User: An arginine on a target loop sits against a nanobody's framework. What surrounds it?

The target is a DUF2442 domain-containing protein from Streptomyces: MEHAPILVQRISPAGGRRVVIRIRGVDTVLGVAFSDADLIEFLRRIEIPDPDELVLGDSEVIAWQGGRPHQYE

The starting nanobody is: EVQVVESGGGLVQPGGSLRLSCAASGFTFIDGKFILGWYRQAPGNQHERVAIIFGESNTEYPDSVKGRFTISRDNAKNTGYLQMNSLKSEDTAVYYCATLYIDSKYRARTYWGQGTQVTVSS

Co-folded model of the target and the binder:
Amino acid sequence: MEHAPILVQRISPAGGRRVVIRIRGVDTVLGVAFSDADLIEFLRRIEIPDPDELVLGDSEVIAWQGGRPHQYE
Amino acid sequence: EVQVVESGGGLVQPGGSLRLSCAASGFTFIDGKFILGWYRQAPGNQHERVAIIFGESNTEYPDSVKGRFTISRDNAKNTGYLQMNSLKSEDTAVYYCATLYIDSKYRARTYWGQGTQVTVSS
Repeated sequence: MEHAPILVQRISPAGGRRVVIRIRGVDTVLGVAFSDADLIEFLRRIEIPDPDELVLGDSEVIAWQGGRPHQYE
Repeated sequence: EVQVVESGGGLVQPGGSLRLSCAASGFTFIDGKFILGWYRQAPGNQHERVAIIFGESNTEYPDSVKGRFTISRDNAKNTGYLQMNSLKSEDTAVYYCATLYIDSKYRARTYWGQGTQVTVSS
């Protein structure tokens, strides 16, 4: 099964979650999200289609690595 | 069938230039929703991103190539490009282009080619 390309990393000690996009096994950092609104904006900036639908609809193209989805602290 | 094919590699001297092409077929770049990246791998090393373009103009480069490499795309020709200037011996590698898009069923689609060899040597 192919890995989800949008990775939301574990909640950092200072709060927030690093968001990366993985292509060909190589990560590109999009930013540190402190809310769903931040995550949606990162995806909108890189022209991912329907970023609010992907984030709020729990699309499988987003993998939450540690913590629970939609939690940032 | 979706395919991407890299071309434009070759042997150049240090300080020289090359322009790599990434030709896509089986889909089109026209809608602008594809992420295009250039990656390289030298023997014994892991893949390294050398350029990525999000949409039409949002680009990122690692410090090792910043100012020397430029990624671009021509949606009418279904082609991406990597302009490589001021080449150094450490740029020697196989270069791969890769694309990612999210389809209408919200599934990730990733495509890449077999690579093109770039050798920088005097």

Reply: That is target Arg24, met by binder Tyr39, His47, Tyr96 and Trp112, numbering sequentially along each chain. The binder's CDR loops cover nearby hydrophobic residues and reach an acidic stretch around target Asp50. All structures and binding outcomes here are computed predictions, not experimental measurements.

User: What happens on mutating the binder's phenylalanine 54 to isoleucine in CDR2 and tyrosine 106 to methionine in CDR3?

Reply: This mutant is expected to be a much weaker binder than the start. Ile54 only grazes target Ile46, where the ring packed, and Met106 loses the hydrogen bond to target Asp50, though it gains a backbone bond to Ser59. Binder Ile35 and Leu100 also leave target Ile23.

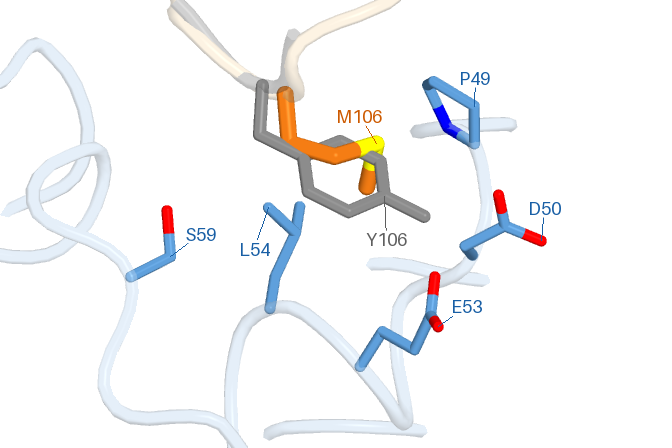
Tyrosine 106 to methionine, old side chain gray and new orange, with target Asp50, Leu54 and Ser59 in blue. Each close-up shows one of several predicted models, with close polar atoms joined by dashes; the text follows the consensus of the predictions, so the two can differ.

User: What about leucine 36 to isoleucine in CDR1, with tyrosine 106 to histidine and threonine 110 to glutamate in CDR3?

Reply: Predicted affinity is higher, and this becomes the running best. His106 keeps the tyrosine's packing and hydrogen bonds to the target backbone at Pro49 and Asp50. Where threonine hardly reached the target, Glu110 lies against Ile23 and bonds to the Arg24 backbone. Position 36 makes no lasting contact either way, so the CDR3 mutations are likelier contributors, though neither is isolated.

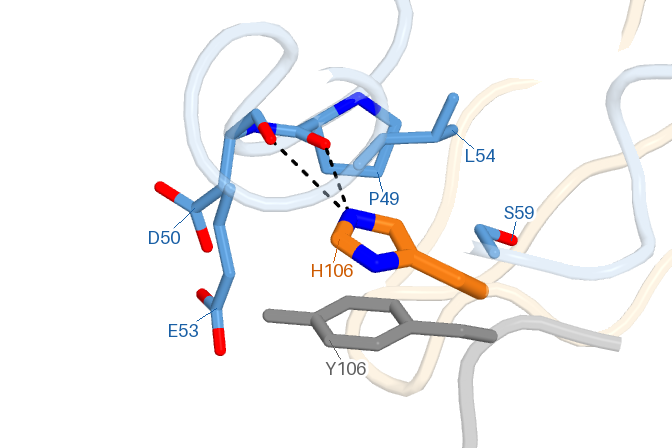
Tyrosine 106 to histidine, with target Pro49, Asp50, Glu53 and Leu54.

User: And leucine 100 to tyrosine with alanine 108 to valine, both in CDR3?

Reply: The pair is predicted to weaken binding greatly relative to the running best. Leu100 spans target Pro5, Ile21 and Ile23, whereas tyrosine misses Ile21, and binder Ile35, Asn58 and Ala98 lose contacts too. Val108 meets target Pro5 as alanine did. The ring may fit this hydrophobic patch poorly.

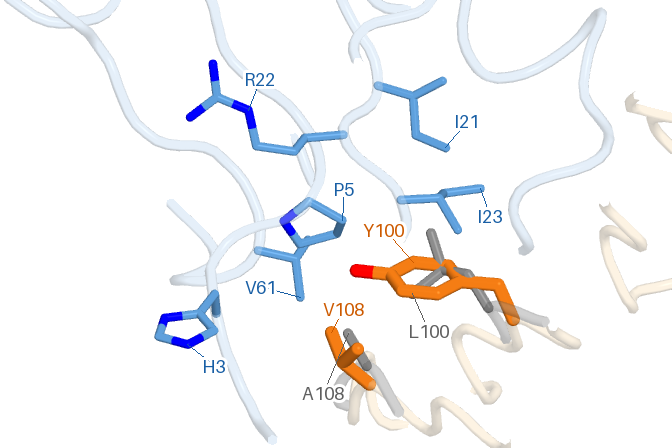
Leucine 100 to tyrosine and alanine 108 to valine, with target Pro5, Ile21 and Ile23.

User: How about aspartate 103 to threonine, histidine 106 to leucine and glutamate 110 to aspartate, all in CDR3?

Reply: The predicted effect is negative. Leucine's side chain cannot hydrogen bond, and the links to the backbone of target Pro49 and Asp50 disappear. Asp110 seems too short to bond to the target's Arg24 backbone. Position 103 remains peripheral.

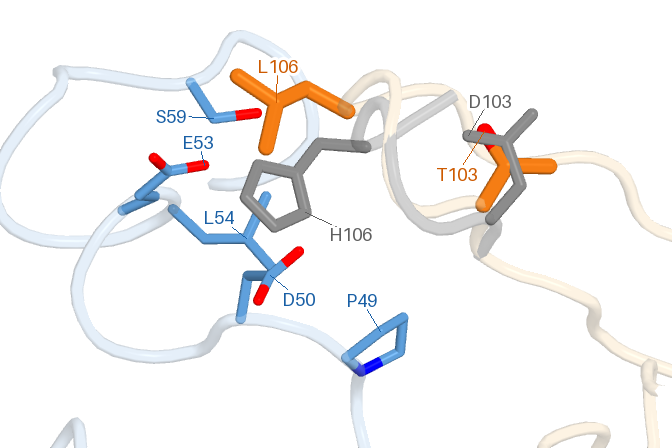
Histidine 106 to leucine and aspartate 103 to threonine, with target Pro49, Asp50 and Leu54.

User: What follows from glutamate 60 to phenylalanine in CDR2, aspartate 103 to isoleucine and alanine 108 to tryptophan?

Reply: Predicted affinity is about the same, so the running best stands. Trp108 extends beyond target Pro5 to His3, Ala4, Glu60 and Val61, and binder Lys105 gains backbone hydrogen bonds, while His106 leaves target Leu54. Binder positions 60 and 103 hardly engage. The added contacts bring no evident benefit.

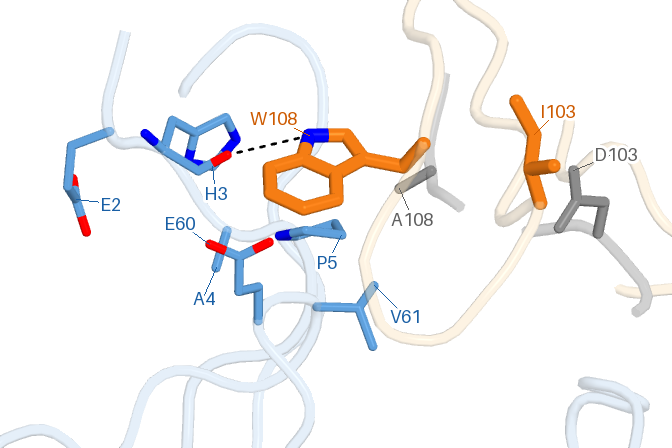
Alanine 108 to tryptophan and aspartate 103 to isoleucine, with target His3, Pro5 and Val61.

User: And isoleucine 35 to aspartate in CDR1, phenylalanine 54 to valine and histidine 106 to tyrosine?

Reply: These are expected to reduce affinity sharply. Asp35 forms a salt bridge with target Arg24 but puts a charge against hydrophobic Ile23. Val54 keeps target Ile46 while losing Ile21 and Leu30, and Tyr106 trades histidine's backbone bonds for others. The whole binder shifts, making the causes hard to separate.

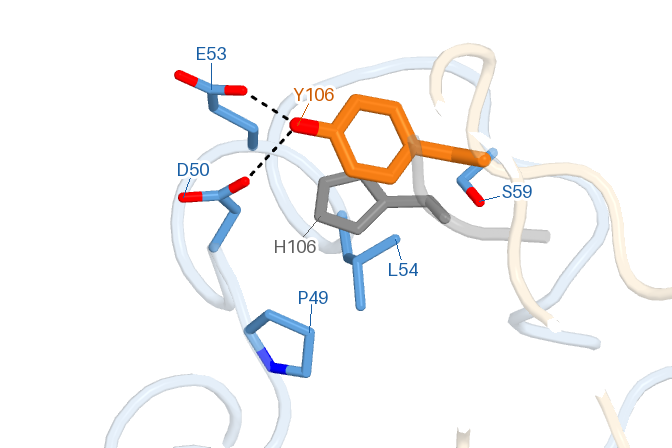
Histidine 106 to tyrosine, with target Asp50, Glu53 and Ser59.

User: Within CDR3, what about leucine 100 to methionine, isoleucine 102 to leucine and glutamate 110 to aspartate?

Reply: This is expected to be a weaker binder. Met100 keeps leucine's partners, and Leu102 stays on target Ile48 while exchanging Ile6 for Pro49 and Val61. Asp110 bonds to target His3 and gives up Ile23 and Arg24, again suggesting that glutamate's length matters.

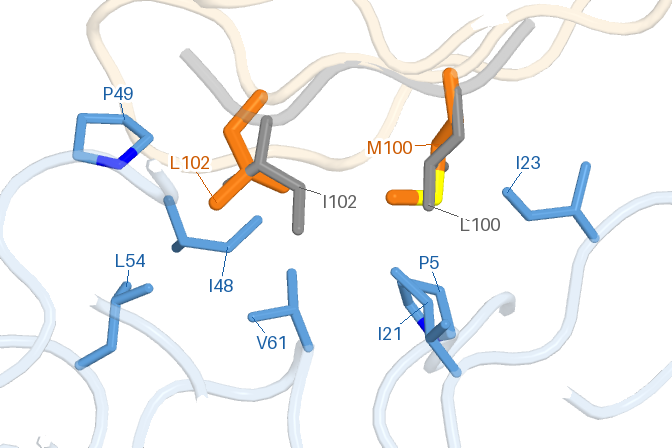
Isoleucine 102 to leucine and leucine 100 to methionine, with target Pro5, Ile23 and Ile48.

User: And leucine 100 to isoleucine with isoleucine 102 to tryptophan?

Reply: Predicted affinity is lower. Ile100 keeps target Ile23 but loses Pro5 and Ile21, perhaps because it branches closer to the backbone. Trp102 covers target Pro5, Ile48 and Pro49, while binder Ile35 comes away from target Ile23.

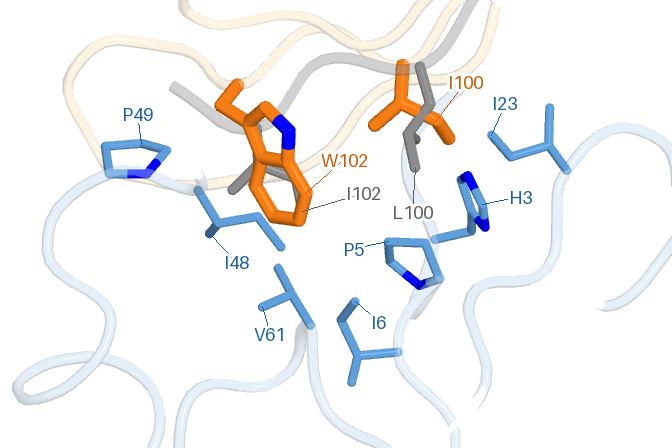
Isoleucine 102 to tryptophan and leucine 100 to isoleucine, with target Pro5, Ile23 and Ile48.

User: What of isoleucine 35 to valine, glutamate 56 to valine in CDR2 and leucine 100 to valine?

Reply: They are predicted to weaken binding. Val35 still meets target Ile23, and position 56 still only brushes target Glu47. The shorter Val100 no longer reaches target Ile21, a plausible source of the loss.

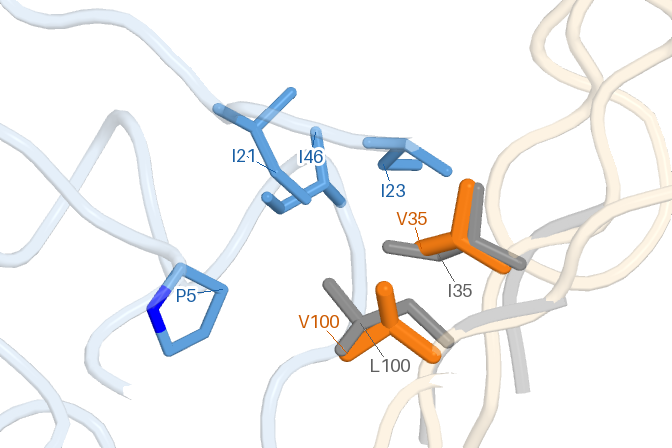
Leucine 100 to valine and isoleucine 35 to valine, with target Pro5, Ile21 and Ile23.

User: How about lysine 33 to alanine in CDR1 and glycine 55 to alanine in CDR2?

Reply: The pair is expected to enhance affinity, and both join the running best. Ala33 rests on target Ile48, where lysine had no stable contact, and Ala55 settles against Glu47, which glycine only skimmed. Binder Ile52 and Phe54 also gain target Thr28. Methyl groups may fill small gaps here, though their separate contributions are unknown.

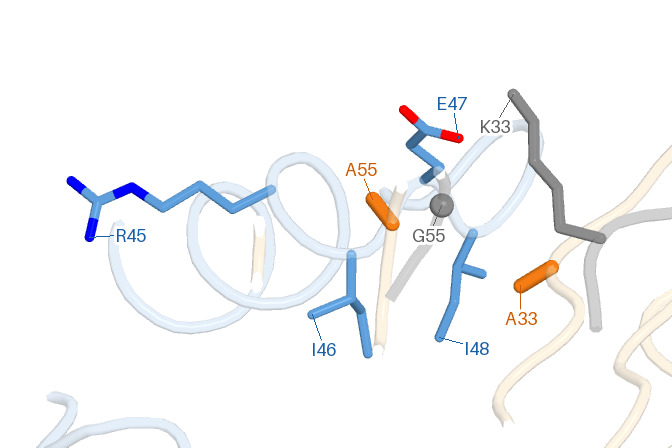
Lysine 33 to alanine and glycine 55 to alanine, with target Glu47 and Ile48.

User: And isoleucine 35 to leucine with alanine 55 to glutamine?

Reply: The predicted effect is strongly negative. Leu35 adds target Ile21 and Gln55 adds a hydrogen bond to Glu47, but binder Phe54 loses target Ile21 and binder Ala98 loses target Arg24. The new side chains may disturb their neighbors' packing.

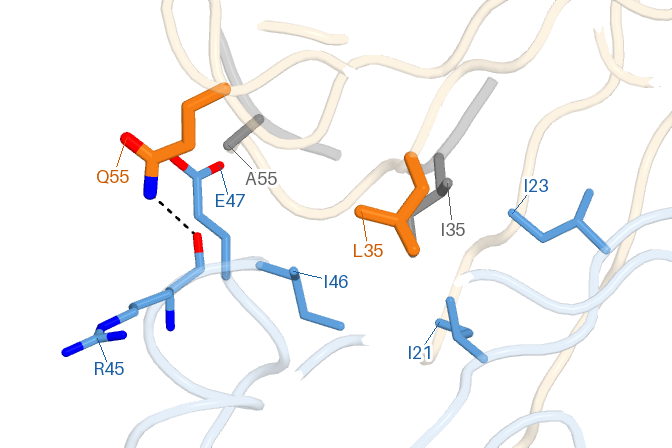
Isoleucine 35 to leucine and alanine 55 to glutamine, with target Ile21, Ile23 and Glu47.

User: What about histidine 106 to tyrosine and arginine 109 to serine in CDR3?

Reply: These are expected to reduce affinity. Tyr106 keeps the backbone hydrogen bonds this time, and Arg109 had only grazed target Met1. Binder Glu56 now lies near the like-charged target Glu47, and Phe54 leaves target Thr28, so the cost may be indirect.

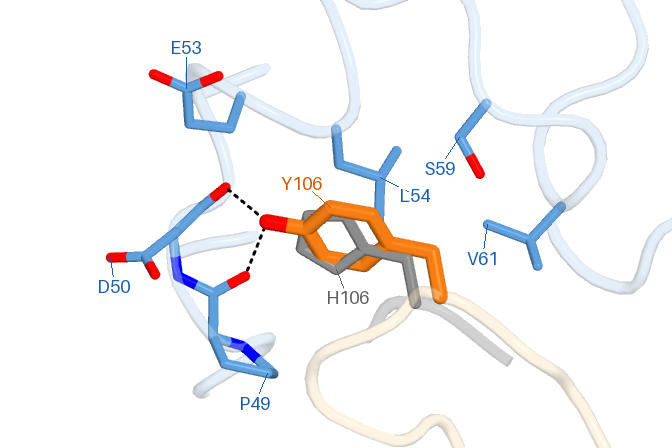
Histidine 106 to tyrosine, with target Pro49, Asp50 and Val61.

User: And isoleucine 52 to tyrosine in CDR2 with arginine 109 to alanine?

Reply: Predicted affinity is far lower. Tyr52 retains target Thr28, adds Ile23 and bonds to the Val26 backbone, while position 109 stays marginal. The contacts do not explain this drop.

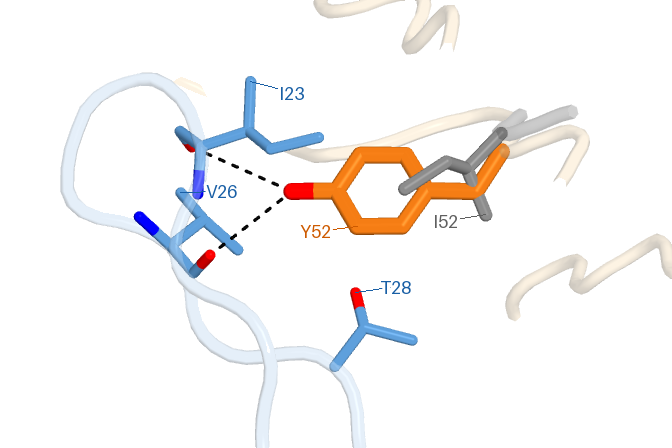
Isoleucine 52 to tyrosine, with target Ile23, Val26 and Thr28.

User: What happens with alanine 33 to glycine and alanine 55 to methionine?

Reply: This mutant is expected to be a much weaker binder. Without its methyl group, position 33 no longer packs against target Ile48. Met55 adds bulk but finds no partner beyond target Glu47. Either change could be responsible.

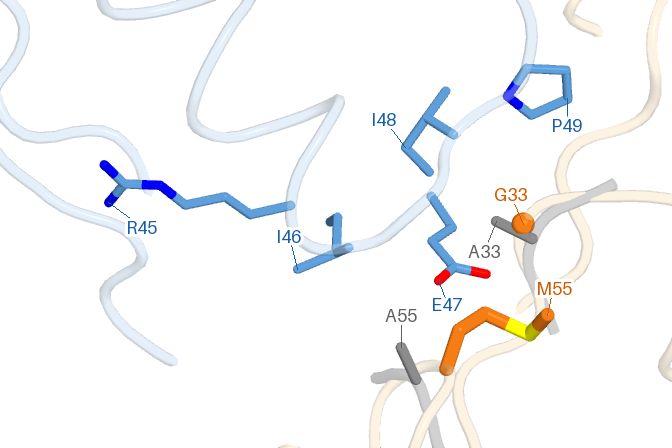
Alanine 33 to glycine and alanine 55 to methionine, with target Glu47 and Ile48.

User: How about phenylalanine 54 to histidine and arginine 109 to lysine?

Reply: They are predicted to weaken binding greatly. His54 keeps target Ile46 but loses Ile21, Thr28 and Leu30, suggesting that a smaller, polar ring covers this largely hydrophobic surface poorly. Lys109 gives up only a glancing contact.

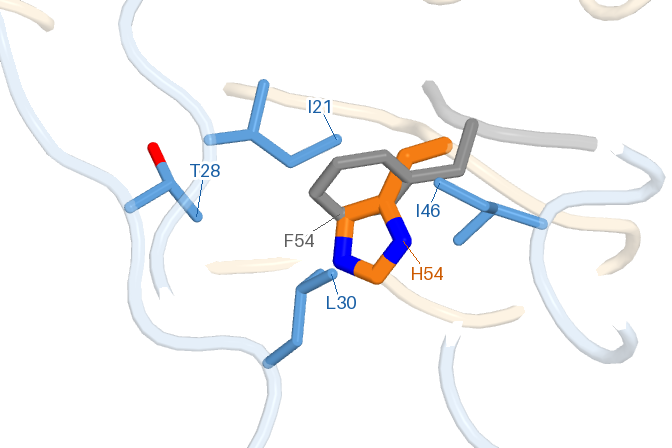
Phenylalanine 54 to histidine, with target Ile21, Thr28, Leu30 and Ile46.

User: And serine 104 to aspartate in CDR3 with alanine 108 to tryptophan?

Reply: The predicted effect is neutral, and neither is carried forward. Asp104 sits more closely against target Pro49, and Trp108 again spreads over the target's N-terminal residues. Position 108 appears to tolerate bulk without profiting from it.

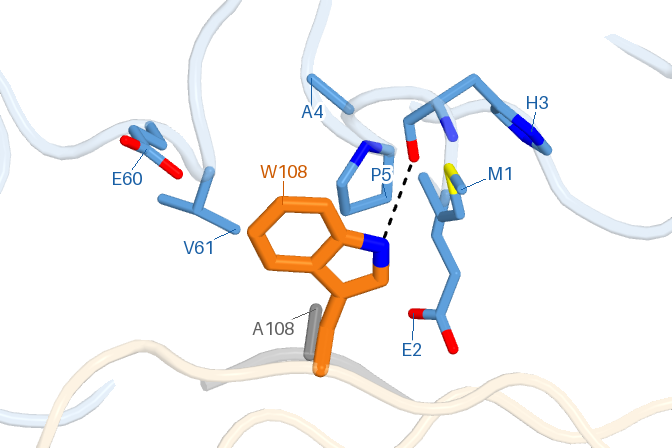
Alanine 108 to tryptophan, with target Glu2, His3, Ala4 and Pro5.

User: What of phenylalanine 54 to tryptophan and arginine 109 to histidine?

Reply: Predicted affinity is much lower. Trp54 holds target Thr28, Leu30 and Ile46 but misses Ile21, so shape may matter more than size. His109 has no lasting contact, yet every mutant replacing Arg109 fares worse, so that mutation cannot be dismissed.

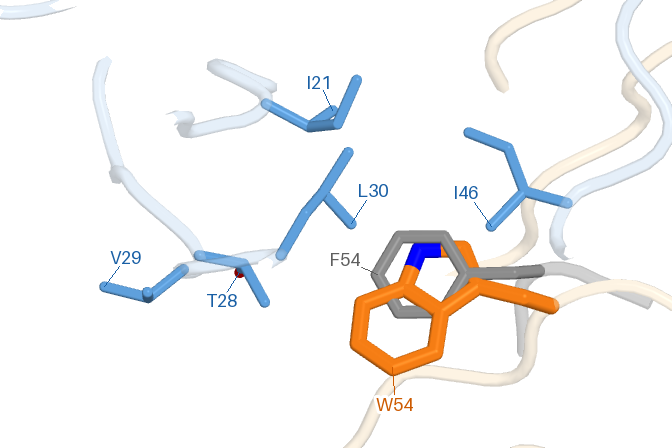
Phenylalanine 54 to tryptophan, with target Ile21, Thr28, Leu30 and Ile46.

User: And alanine 33 to tyrosine with leucine 100 to alanine?

Reply: The pair is expected to reduce affinity sharply. Tyr33 spreads along target Ile46 to Pro49, but Ala100 loses target Pro5 and Ile21, and binder Ile102 leaves target Ile48. The added surface apparently cannot offset thinner hydrophobic packing, and may itself crowd CDR3.

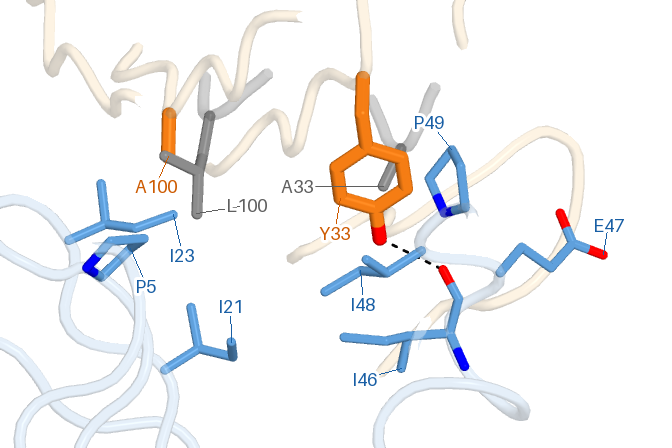
Alanine 33 to tyrosine and leucine 100 to alanine, with target Pro5, Ile21, Ile46 and Ile48.

User: What about phenylalanine 34 to valine in CDR1, asparagine 58 to serine in CDR2 and serine 104 to aspartate?

Reply: The predicted effect is negative. Ser58 loses the hydrogen bond to the target's Arg45 backbone, and position 104 stays marginal. Position 34 has no stable target contact, but binder Phe54 and Leu100 both leave target Ile21, so Phe34 might support the loops from within.

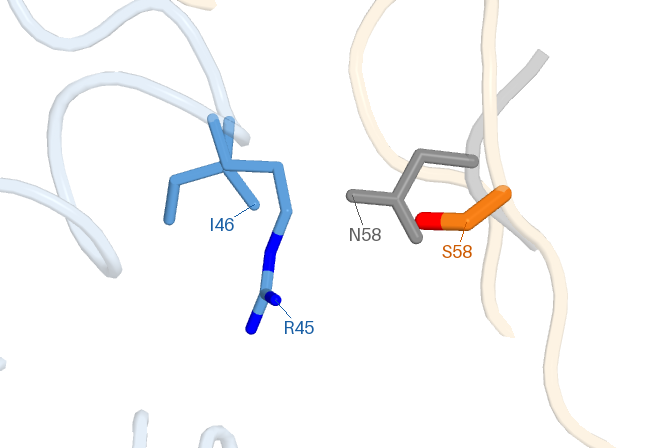
Asparagine 58 to serine, with target Arg45 and Ile46.

User: Which design comes out best, and what does this target want?

Reply: The best combines lysine 33 to alanine, leucine 36 to isoleucine, glycine 55 to alanine, tyrosine 106 to histidine and threonine 110 to glutamate. It is expected to be a stronger binder than the start, with a confidently modelled interface.

Its sequence is: EVQVVESGGGLVQPGGSLRLSCAASGFTFIDGAFIIGWYRQAPGNQHERVAIIFAESNTEYPDSVKGRFTISRDNAKNTGYLQMNSLKSEDTAVYYCATLYIDSKHRAREYWGQGTQVTVSS

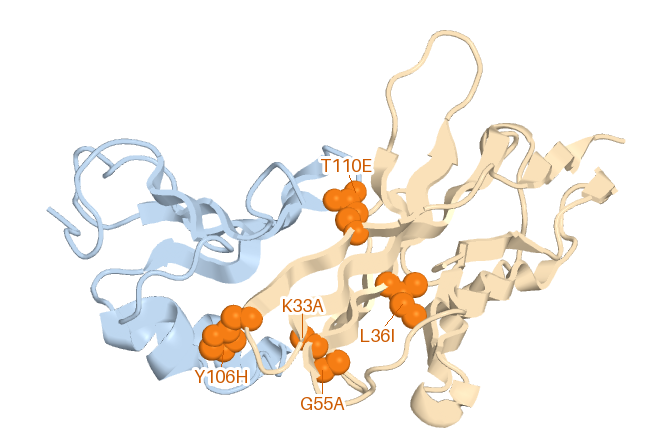
The whole final complex, target pale blue and binder pale orange, with side chains that differ from the start as orange spheres.

The predictions favor closely fitted hydrophobic side chains: binder Ile35 on target Ile23, Phe54 across target Ile21, Leu30 and Ile46, and Leu100 across target Pro5, Ile21 and Ile23. Binder Ile52 and Ile102 extend that packing, and the framework aromatics stay around target Arg24. They also favor alanines at binder positions 33 and 55, against target Ile48 and Glu47, and polar side chains that reach the target's backbone: Asn58 to Arg45, His106 to Pro49 and Asp50, and Glu110 to Arg24.

They disfavor reshaping binder positions 35, 54 or 100, shortening 58 or 110, and adding bulk at 33, 52 or 55, although these lessons are inferred from mutations made in combination. Extra contact alone, as with Trp108, brings no predicted gain.